Engineer: This site mixes exposed aromatic rings with polar and charged groups, so a binder must cover greasy surface without stranding hydrogen-bonding partners. The target is a bacterial putative glutathione S-transferase-related transmembrane protein.

Target sequence: MNAAPDLNELAKRQLEVTRLINAPRALVFQAFTDAKMISNWWGPNGFRTTTYSKDVRPGGAWRFTMHGPDGTDFPNHILYTKVVPDERLEWDHGSKEGEVMFKAVVTFKDEGGKTRVTLQHTLPTVEAREQAAKYAIEGGTQTLARLEAHLASQGGRAEAGKGQRAP

Starting binder: MTAYEKIEKAMSEALKIKKKFENGEATLEELRTVYEELAVNWIVGDDEFDEEELEELEEEIKEKAEKMTPEEIIEEIDYIAFIVFNLF

In silico complex, binder last:
């Protein structure tokens, strides 16, 4: 007799960061899926991204390099496993095709005309999650702040025009 | 310094030496040394280690590194770098 599936065991391997972004869901989703947009904001402070290809569909991939502030390059491969427009992305993430170092779920929830973005990453073991938690939350916090700054520079100008509809 | 800033510093040196090692311009001992410092920072993070705990950790990591192949050391350096910089 096996114990019931341990749903809390999965939670012990998960890390997440979340931010309420002052932009509508469709725009925030586009910021994750459009190759030009994501290349402008992805990564912690000081990182730059070069995208070689991006195909946002199940089985499609984002192939890119993150360039660190000291000149170090980090090749990245993301394989999309689920795409729900404006709501959810799931992917496998590693340094190269065929490698899965962690899995990601990104959700986009409308909250009063703004978007709650949650990035949840699942590490292969509880120990790996505990080690990553010591560092990765800071990086993820920076990444989502850069997303908001990127959209604010574009959405602020667009939001001003839209606000004139009401008397 | 935050844990992120400490690991970022140790990682910068480890990645530099790894590149040199891969090009035949650094020794295995140099690779082990930068890995050991990286691994200590990786495990410590923001946790509170007193001097005795830190010394024990450093000794354990040194003993581990002496038993690792260069390929295993490089794989761990790459894993840590990816988690620190590319997870989110």
């Amino acid at each position: 007799m096996n114990a019931a599936p341990d749903l809390n065991e999965l939670a012990k391997r998960q890390l997440e960061v979340t931010r309420l972004i002052n932009a509508p869901r469709a725009l925030v989703f586009q910021a994750f899926t459009d190759a030009k947009m994501i290349s402008n904001w992805w990564g912690p402070n000081g990182f730059r991204t070069t995208t070689y290809s991006k195909d946002v569909r199940p089985g499609g991939a984002w192939r890119f390099t993150m360039h660190g502030p000291d000149g170090t390059d980090f090749p990245n491969h993301i394989l999309y496993t689920k795409v729900v427009p404006d709501e959810r992305l799931e992917w496998d993430h590693g340094s190269k095709e065929g490698e899965v170092m962690f899995k990601a779920v990104v959700t986009f929830k409308d909250e009063g005309g703004k978007t709650r973005v949650t990035l949840q990453h699942t590490l292969p073991t509880v120990e790996a999650r505990e080690q990553a938690a010591k560092y990765a939350i800071e990086g993820g916090t920076q990444t989502l702040a850069r997303l908001e700054a990127h959209l604010a520079s574009q959405g602020g100008r667009a939001e001003a025009g839209k606000g004139q509809r009401a008397p | 310094m935050t844990a992120y800033e400490k690991i970022e510093k140790a990682m910068s040196e480890a990645l530099k030496i790894k590149k040199k090692f891969e090009n035949g311009e650094a020794t295995l001992e140099e690779l082990r040394t930068v890995y050991e410092e990286l691994a200590v920072n990786w495990i410590v993070g923001d946790d509170e280690f007193d001097e005795e705990e830190l010394e024990e950790l450093e000794e354990e990591i040194k003993e581990k590194a002496e038993k690792m192949t260069p390929e295993e050391i490089i794989e761990e350096i790459d894993y840590i770098a990816f988690i620190v910089f590319n997870l989110f």

Analyst: The structures and binding outcomes here are computed predictions, not measurements.

Engineer: Take the binder with isoleucine in place of Tyr79, methionine in place of Ala81 and glutamine in place of Phe88. The originals touch, respectively, target Met101, Phe74 and a pocket including Val17, Leu119 and His121.

Analyst: That design underperforms in silico. The Met101 and Phe74 contacts persist, while Gln88 leaves the pocket for target Thr143. No substitution can be blamed individually.

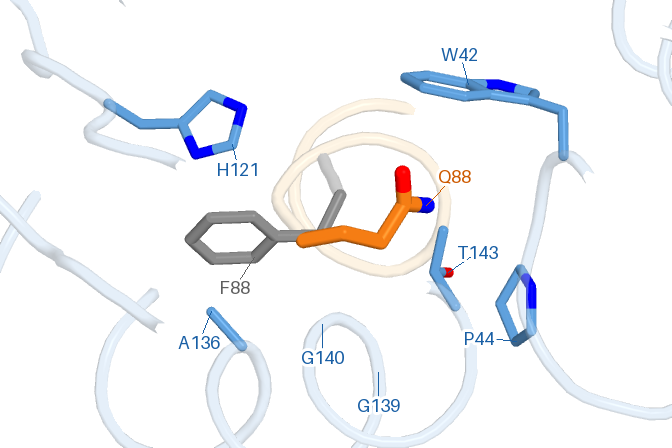
Glutamine (orange) in place of Phe88 (gray), with target residues including His121 and Thr143 in blue. Only one of the repeated predictions is pictured each time, with dashes for its possible hydrogen bonds; the text goes by what most predictions agree on, which may be fewer bonds.

Engineer: What about alanine in place of Phe88, with leucine in place of Asn86, which hydrogen-bonds to target Asn76?

Analyst: Predicted binding is essentially unchanged, so the start remains the working design. Leu86 loses that bond, and Ala88 meets target Trp42 and Thr143. The terminal ring may be dispensable.

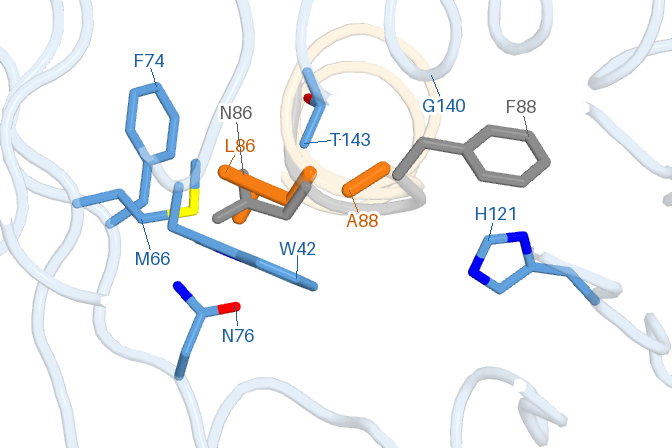
Alanine in place of Phe88 and leucine in place of Asn86, near target Asn76 and Thr143.

Engineer: And arginine in place of Asp47, with leucine in place of both Phe82 and Phe88? Asp47 pairs with target Lys134; Phe82 lies against target Asn76, His93 through Ser95, Met101 and Phe102.

Analyst: Binding is predicted to weaken. Arg47 puts like charges together and Leu82 covers less surface, either of which could hurt.

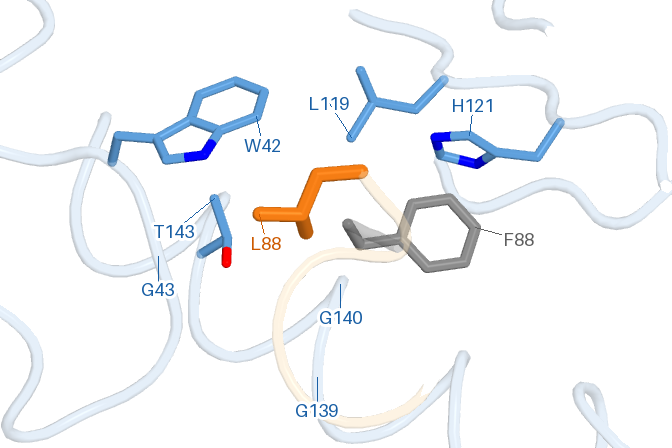
Leucine in place of Phe88, near target Trp42, His121 and Thr143.

Engineer: Consider serine in place of Thr2, asparagine in place of Leu15 and glutamine in place of Phe88. Thr2 has no steady partner; binder Leu15 touches target Thr72 and Phe74.

Analyst: This outperforms the start in silico and becomes the working design. Ser2 grazes target Glu138, Asn15 keeps Thr72, and Gln88 meets target Trp42, Gly43 and Thr143. Gln88 also appears in a losing design, and these contacts leave the gain unexplained.

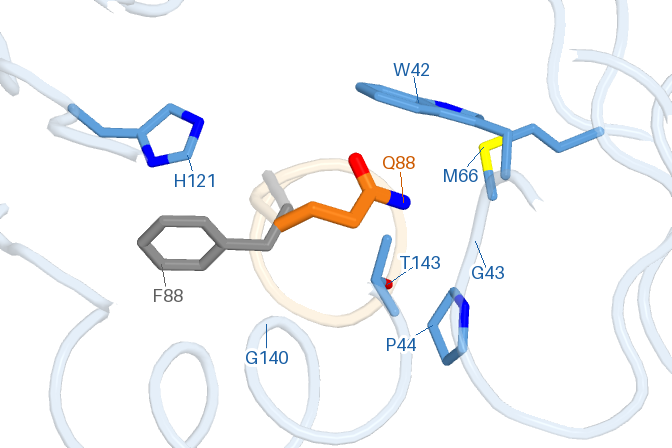
Glutamine in place of Phe88, near target Trp42, Gly43 and Thr143.

Engineer: Next, phenylalanine in place of Glu8, valine in place of Asn15 and lysine in place of Leu87? Glu8 brushes target Pro69; Leu87 sits among target Phe102, His121, Leu123 and Ala136.

Analyst: Predicted binding weakens sharply. Phe8 gains target Phe47 and Val15 keeps target Thr72, but Lys87 abandons most of leucine's partners. That largely nonpolar pocket probably disfavors a charge.

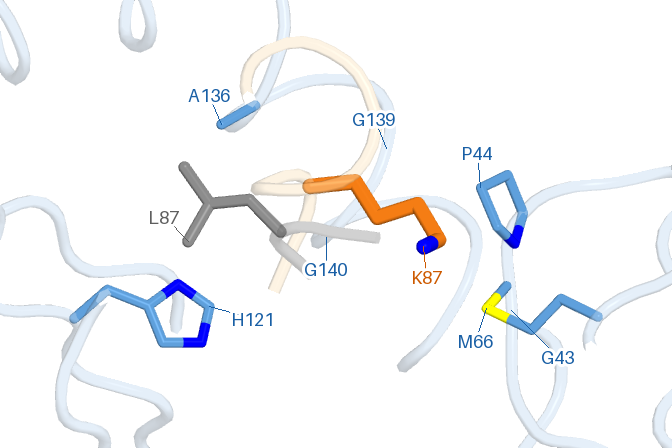
Lysine in place of Leu87, near target Ala136 and Gly139.

Engineer: How about glutamate in place of the salt-bridging Asp47, and asparagine in place of Ile83, which contacts target Phe102 and Ala132?

Analyst: The pair underperforms in silico. The bridge survives, but Asn83 only skims the target, suggesting that lost hydrophobic packing is the cost.

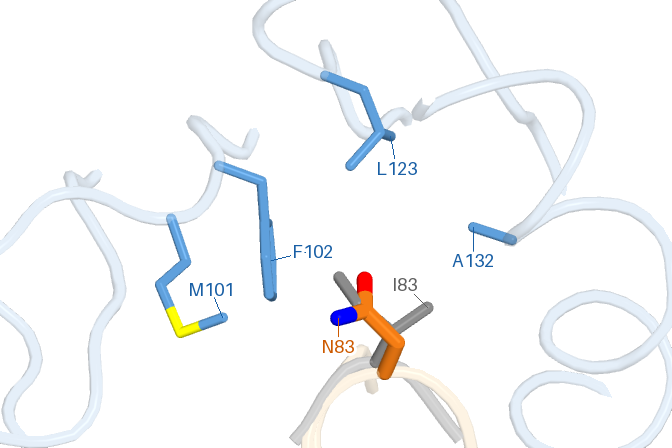
Asparagine in place of Ile83, near target Phe102 and Ala132.

Engineer: Suppose we have asparagine in place of Ser2, proline in place of Asp47 and alanine in place of Asn86. Their target partners include Glu138, Lys134 and Asn76, respectively.

Analyst: Predicted binding holds level, and the working design stays. Both the salt bridge and the Asn76 hydrogen bond vanish, so neither seems essential here.

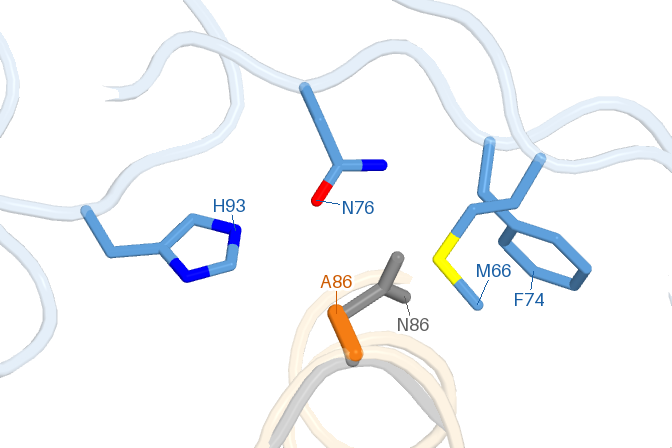
Alanine in place of Asn86, near target Met66 and Asn76.

Engineer: What of phenylalanine in place of Tyr4, which rests against target Glu138, and valine in place of Leu87, beside target Phe102?

Analyst: They are predicted to strengthen binding, and both carry forward. Phe4 adds target Pro44, Tyr135 and Gly139, while Val87 stays in the pocket, trading target Ala136 for Ala132. Dropping the hydroxyl may let the ring settle closer, though either substitution could be responsible.

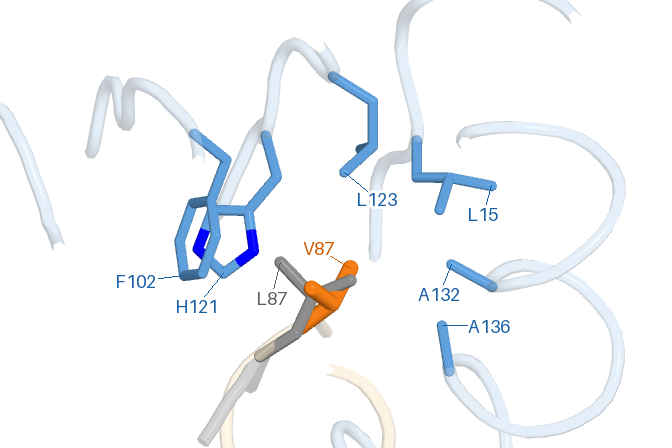
Valine in place of Leu87, near target Phe102, Leu123 and Ala132.

Engineer: Now take leucine in place of Phe82, tryptophan in place of Phe85 and serine in place of Gln88. Phe82 covers the target's His93 patch, Phe85 touches target Phe47 and Phe74, and Gln88 now meets target His121 and Gly140.

Analyst: In silico, it underperforms. Trp85 reaches more surface and Ser88 keeps a backbone bond to His121, but Leu82 loses target His93 and Ser95, which may matter more.

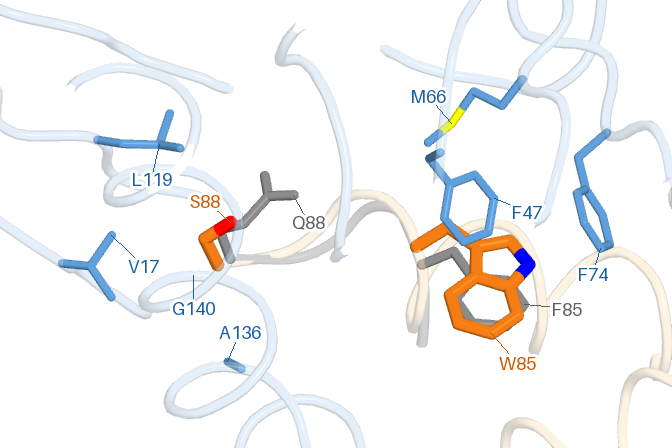
Serine in place of Gln88 and tryptophan in place of Phe85, near target Val17, Phe47 and Phe74.

Engineer: And glutamine in place of Glu8, arginine in place of Lys19 and asparagine in place of Phe85? Glu8 grazes target Phe47 and Pro69, Lys19 has no steady partner, and Phe85 contacts those target rings.

Analyst: This outperforms in silico, giving a new working design. Gln8 brushes Phe47, Arg19 stays free, and Asn85 keeps Phe47 but loses target Phe74. The contacts don't explain the improvement.

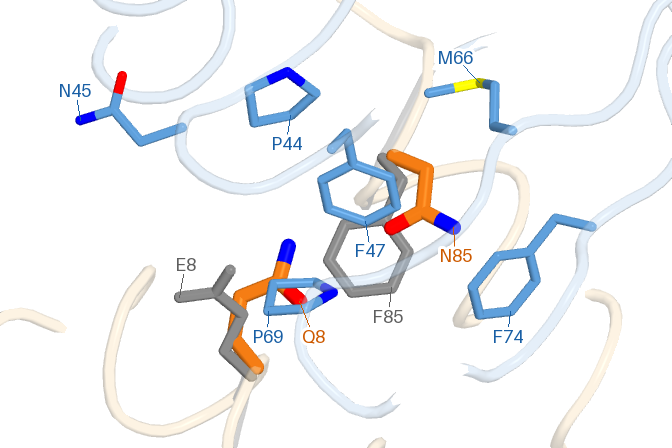
Asparagine in place of Phe85 and glutamine in place of Glu8, near target Phe47, Pro69 and Phe74.

Engineer: Consider leucine in place of Phe4, threonine in place of Ile43 and methionine in place of Phe82. The rings cover the target's Tyr135 and His93 patches; Ile43's backbone bonds to target Lys134.

Analyst: The combination is predicted to weaken binding. Thr43 preserves the bond, but Leu4 retains only target Glu138, and Met82 loses His93. Flat rings probably fit these surfaces better.

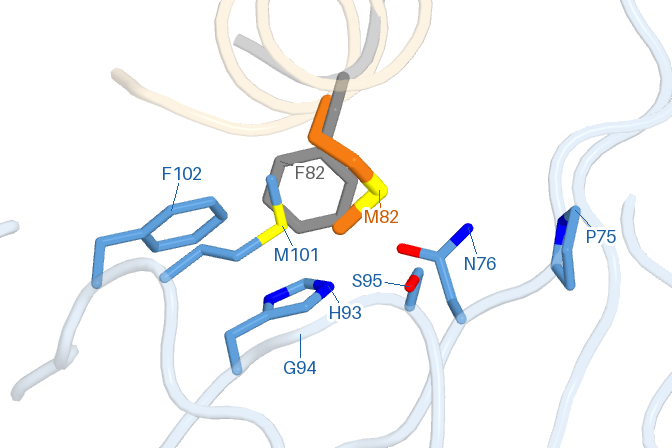
Methionine in place of Phe82, near target His93 and Met101.

Engineer: What about leucine in place of binder Trp42, phenylalanine in place of Asn85 and valine in place of Asn86? The tryptophan engages target Gln131 and Tyr135; the asparagines meet target Phe47 and Asn76.

Analyst: That underperforms badly in silico. Phe85 regains target Phe74, but Leu42 loses a backbone bond to Gln131, and Val86 cannot hydrogen-bond to Asn76. Both losses may contribute.

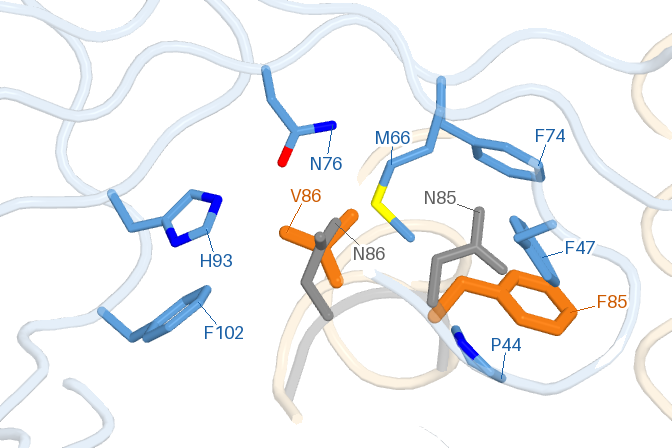
Valine in place of Asn86 and phenylalanine in place of Asn85, near target Phe74 and Asn76.

Engineer: Then histidine in place of Ile7, arginine in place of Gln8 and tyrosine in place of Phe82? They currently border target Tyr135, Phe47 and His93, respectively.

Analyst: Predicted binding is far weaker. His7 keeps Tyr135, Arg8 bonds to the backbone of target Asn45, and Tyr82 bonds to target Asn76, His93 and Gly94. Perhaps these hydrogen bonds fail to repay the cost of stripping water from polar groups.

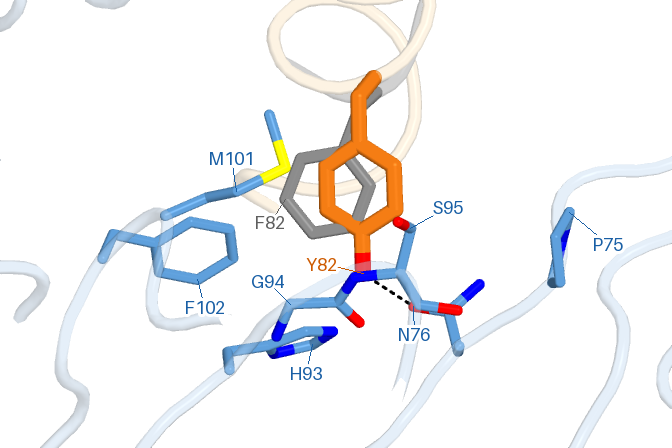
Tyrosine in place of Phe82, near target Asn76, His93 and Gly94.

Engineer: Take leucine in place of Phe4 and glutamine in place of Phe82, on those same patches, plus lysine in place of Ser12, which hydrogen-bonds to target Asp70.

Analyst: It underperforms in silico. Leu4 again sheds contacts, Lys12 touches Asp70 without bonding, and Gln82 swaps most of its packing for hydrogen bonds. Lost aromatic coverage is a plausible cause.

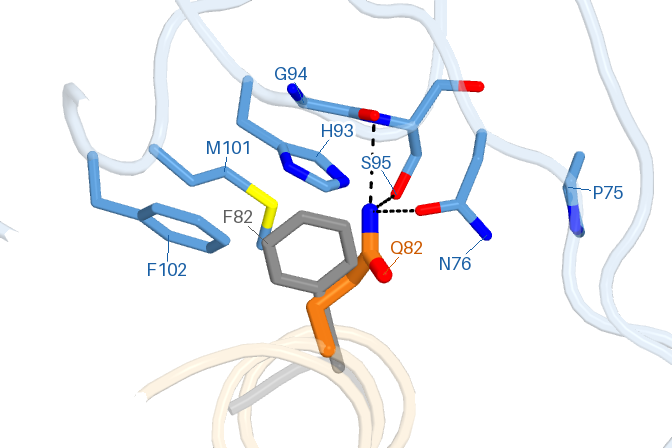
Glutamine in place of Phe82, near target Asn76, Gly94 and Ser95.

Engineer: How about valine in place of Asn85, isoleucine in place of Asn86 and phenylalanine in place of Val87? The asparagines meet target Phe47 and Asn76; Val87 touches target Phe102, Leu123 and Ala132.

Analyst: Binding is predicted to weaken greatly. Each new side chain touches more of the target, with Phe87 reaching target Leu15, but the Asn76 bond disappears and binder Phe4 loses target Pro44. The bulk may shift how the binder sits.

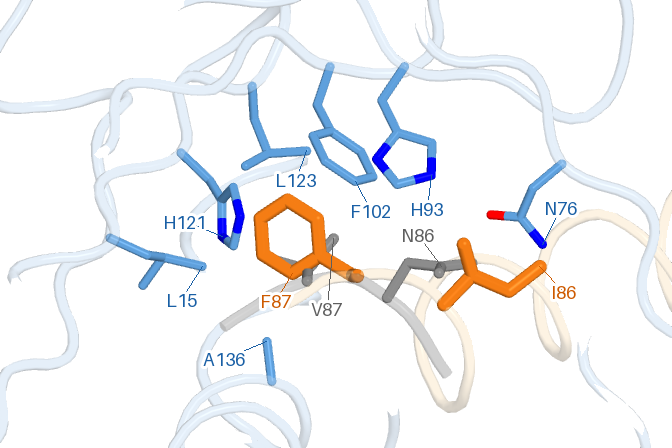
Phenylalanine in place of Val87 and isoleucine in place of Asn86, near target Leu15, Asn76 and Phe102.

Engineer: And histidine in place of Phe82, with leucine in place of both Ile83 and Asn86? Their target partners include His93, Ala132 and Asn76, respectively.

Analyst: This underperforms by a wide margin in silico. Leu83 keeps Ala132, but His82 holds only target Met101, and Leu86 loses the hydrogen bond. Uncovering the His93 patch probably contributes.

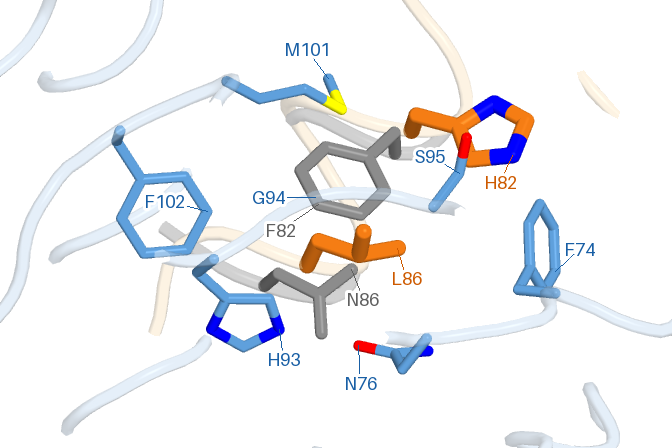
Leucine in place of Asn86 and histidine in place of Phe82, near target Asn76, His93 and Met101.

Engineer: What of tyrosine in place of binder Trp42, with phenylalanine in place of both Asn85 and Gln88? Their target partners include Gln131, Phe47 and His121, respectively.

Analyst: Predicted binding weakens steeply. Phe85 adds target Phe74 and Phe88 refills its pocket, yet the backbone bonds to Gln131 and His121 are gone. Extra aromatic contact apparently cannot compensate.

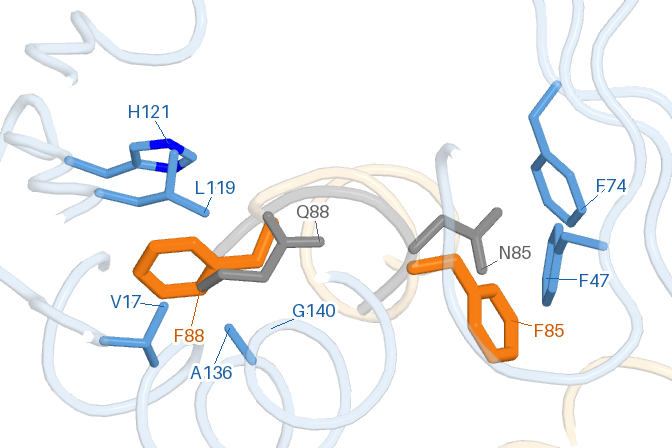
Phenylalanine in place of both Gln88 and Asn85, near target Val17, Phe74 and His121.

Engineer: Which design is best overall?

Analyst: The one carrying Ser2, Phe4, Gln8, Asn15, Arg19, Asn85, Val87 and Gln88. It far outperforms the start in silico, with a confidently predicted interface.

Its sequence: MSAFEKIQKAMSEANKIKRKFENGEATLEELRTVYEELAVNWIVGDDEFDEEELEELEEEIKEKAEKMTPEEIIEEIDYIAFIVNNVQ

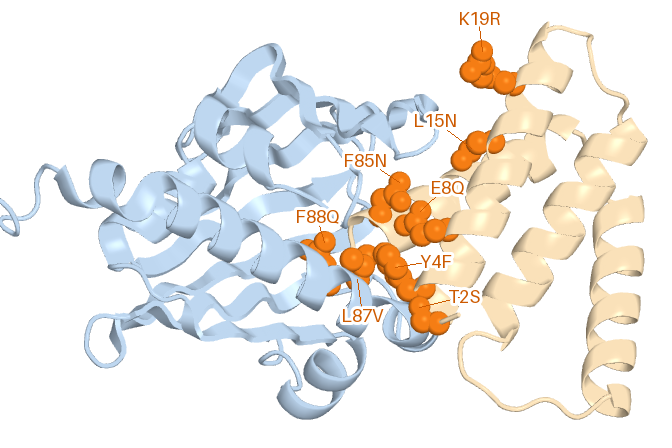
The whole complex, with the target pale blue, the binder pale orange and side chains that differ from the start as orange spheres.

Engineer: So what does this target want from a binder?

Analyst: The substitutions come in groups, so each preference is an inference. The predictions favor phenylalanine at binder position 4, against target Pro44 and Tyr135, and at 82, across target His93 through Ser95, Met101 and Phe102. They favor tryptophan at 42, beside target Gln131 and Tyr135, and modest aliphatic side chains at 83 and 87, near target Ala132. Polar amides suit binder positions 85, 86 and 88, although 86 tolerates change in some designs.

They disfavor replacing Phe82, even with residues that add hydrogen bonds, and replacing binder Trp42. Charge or a large ring at 87, a polar residue at 83 and a positive charge facing target Lys134 also look best avoided, as does loading the binder's C-terminal end with hydrophobic bulk just to add contacts.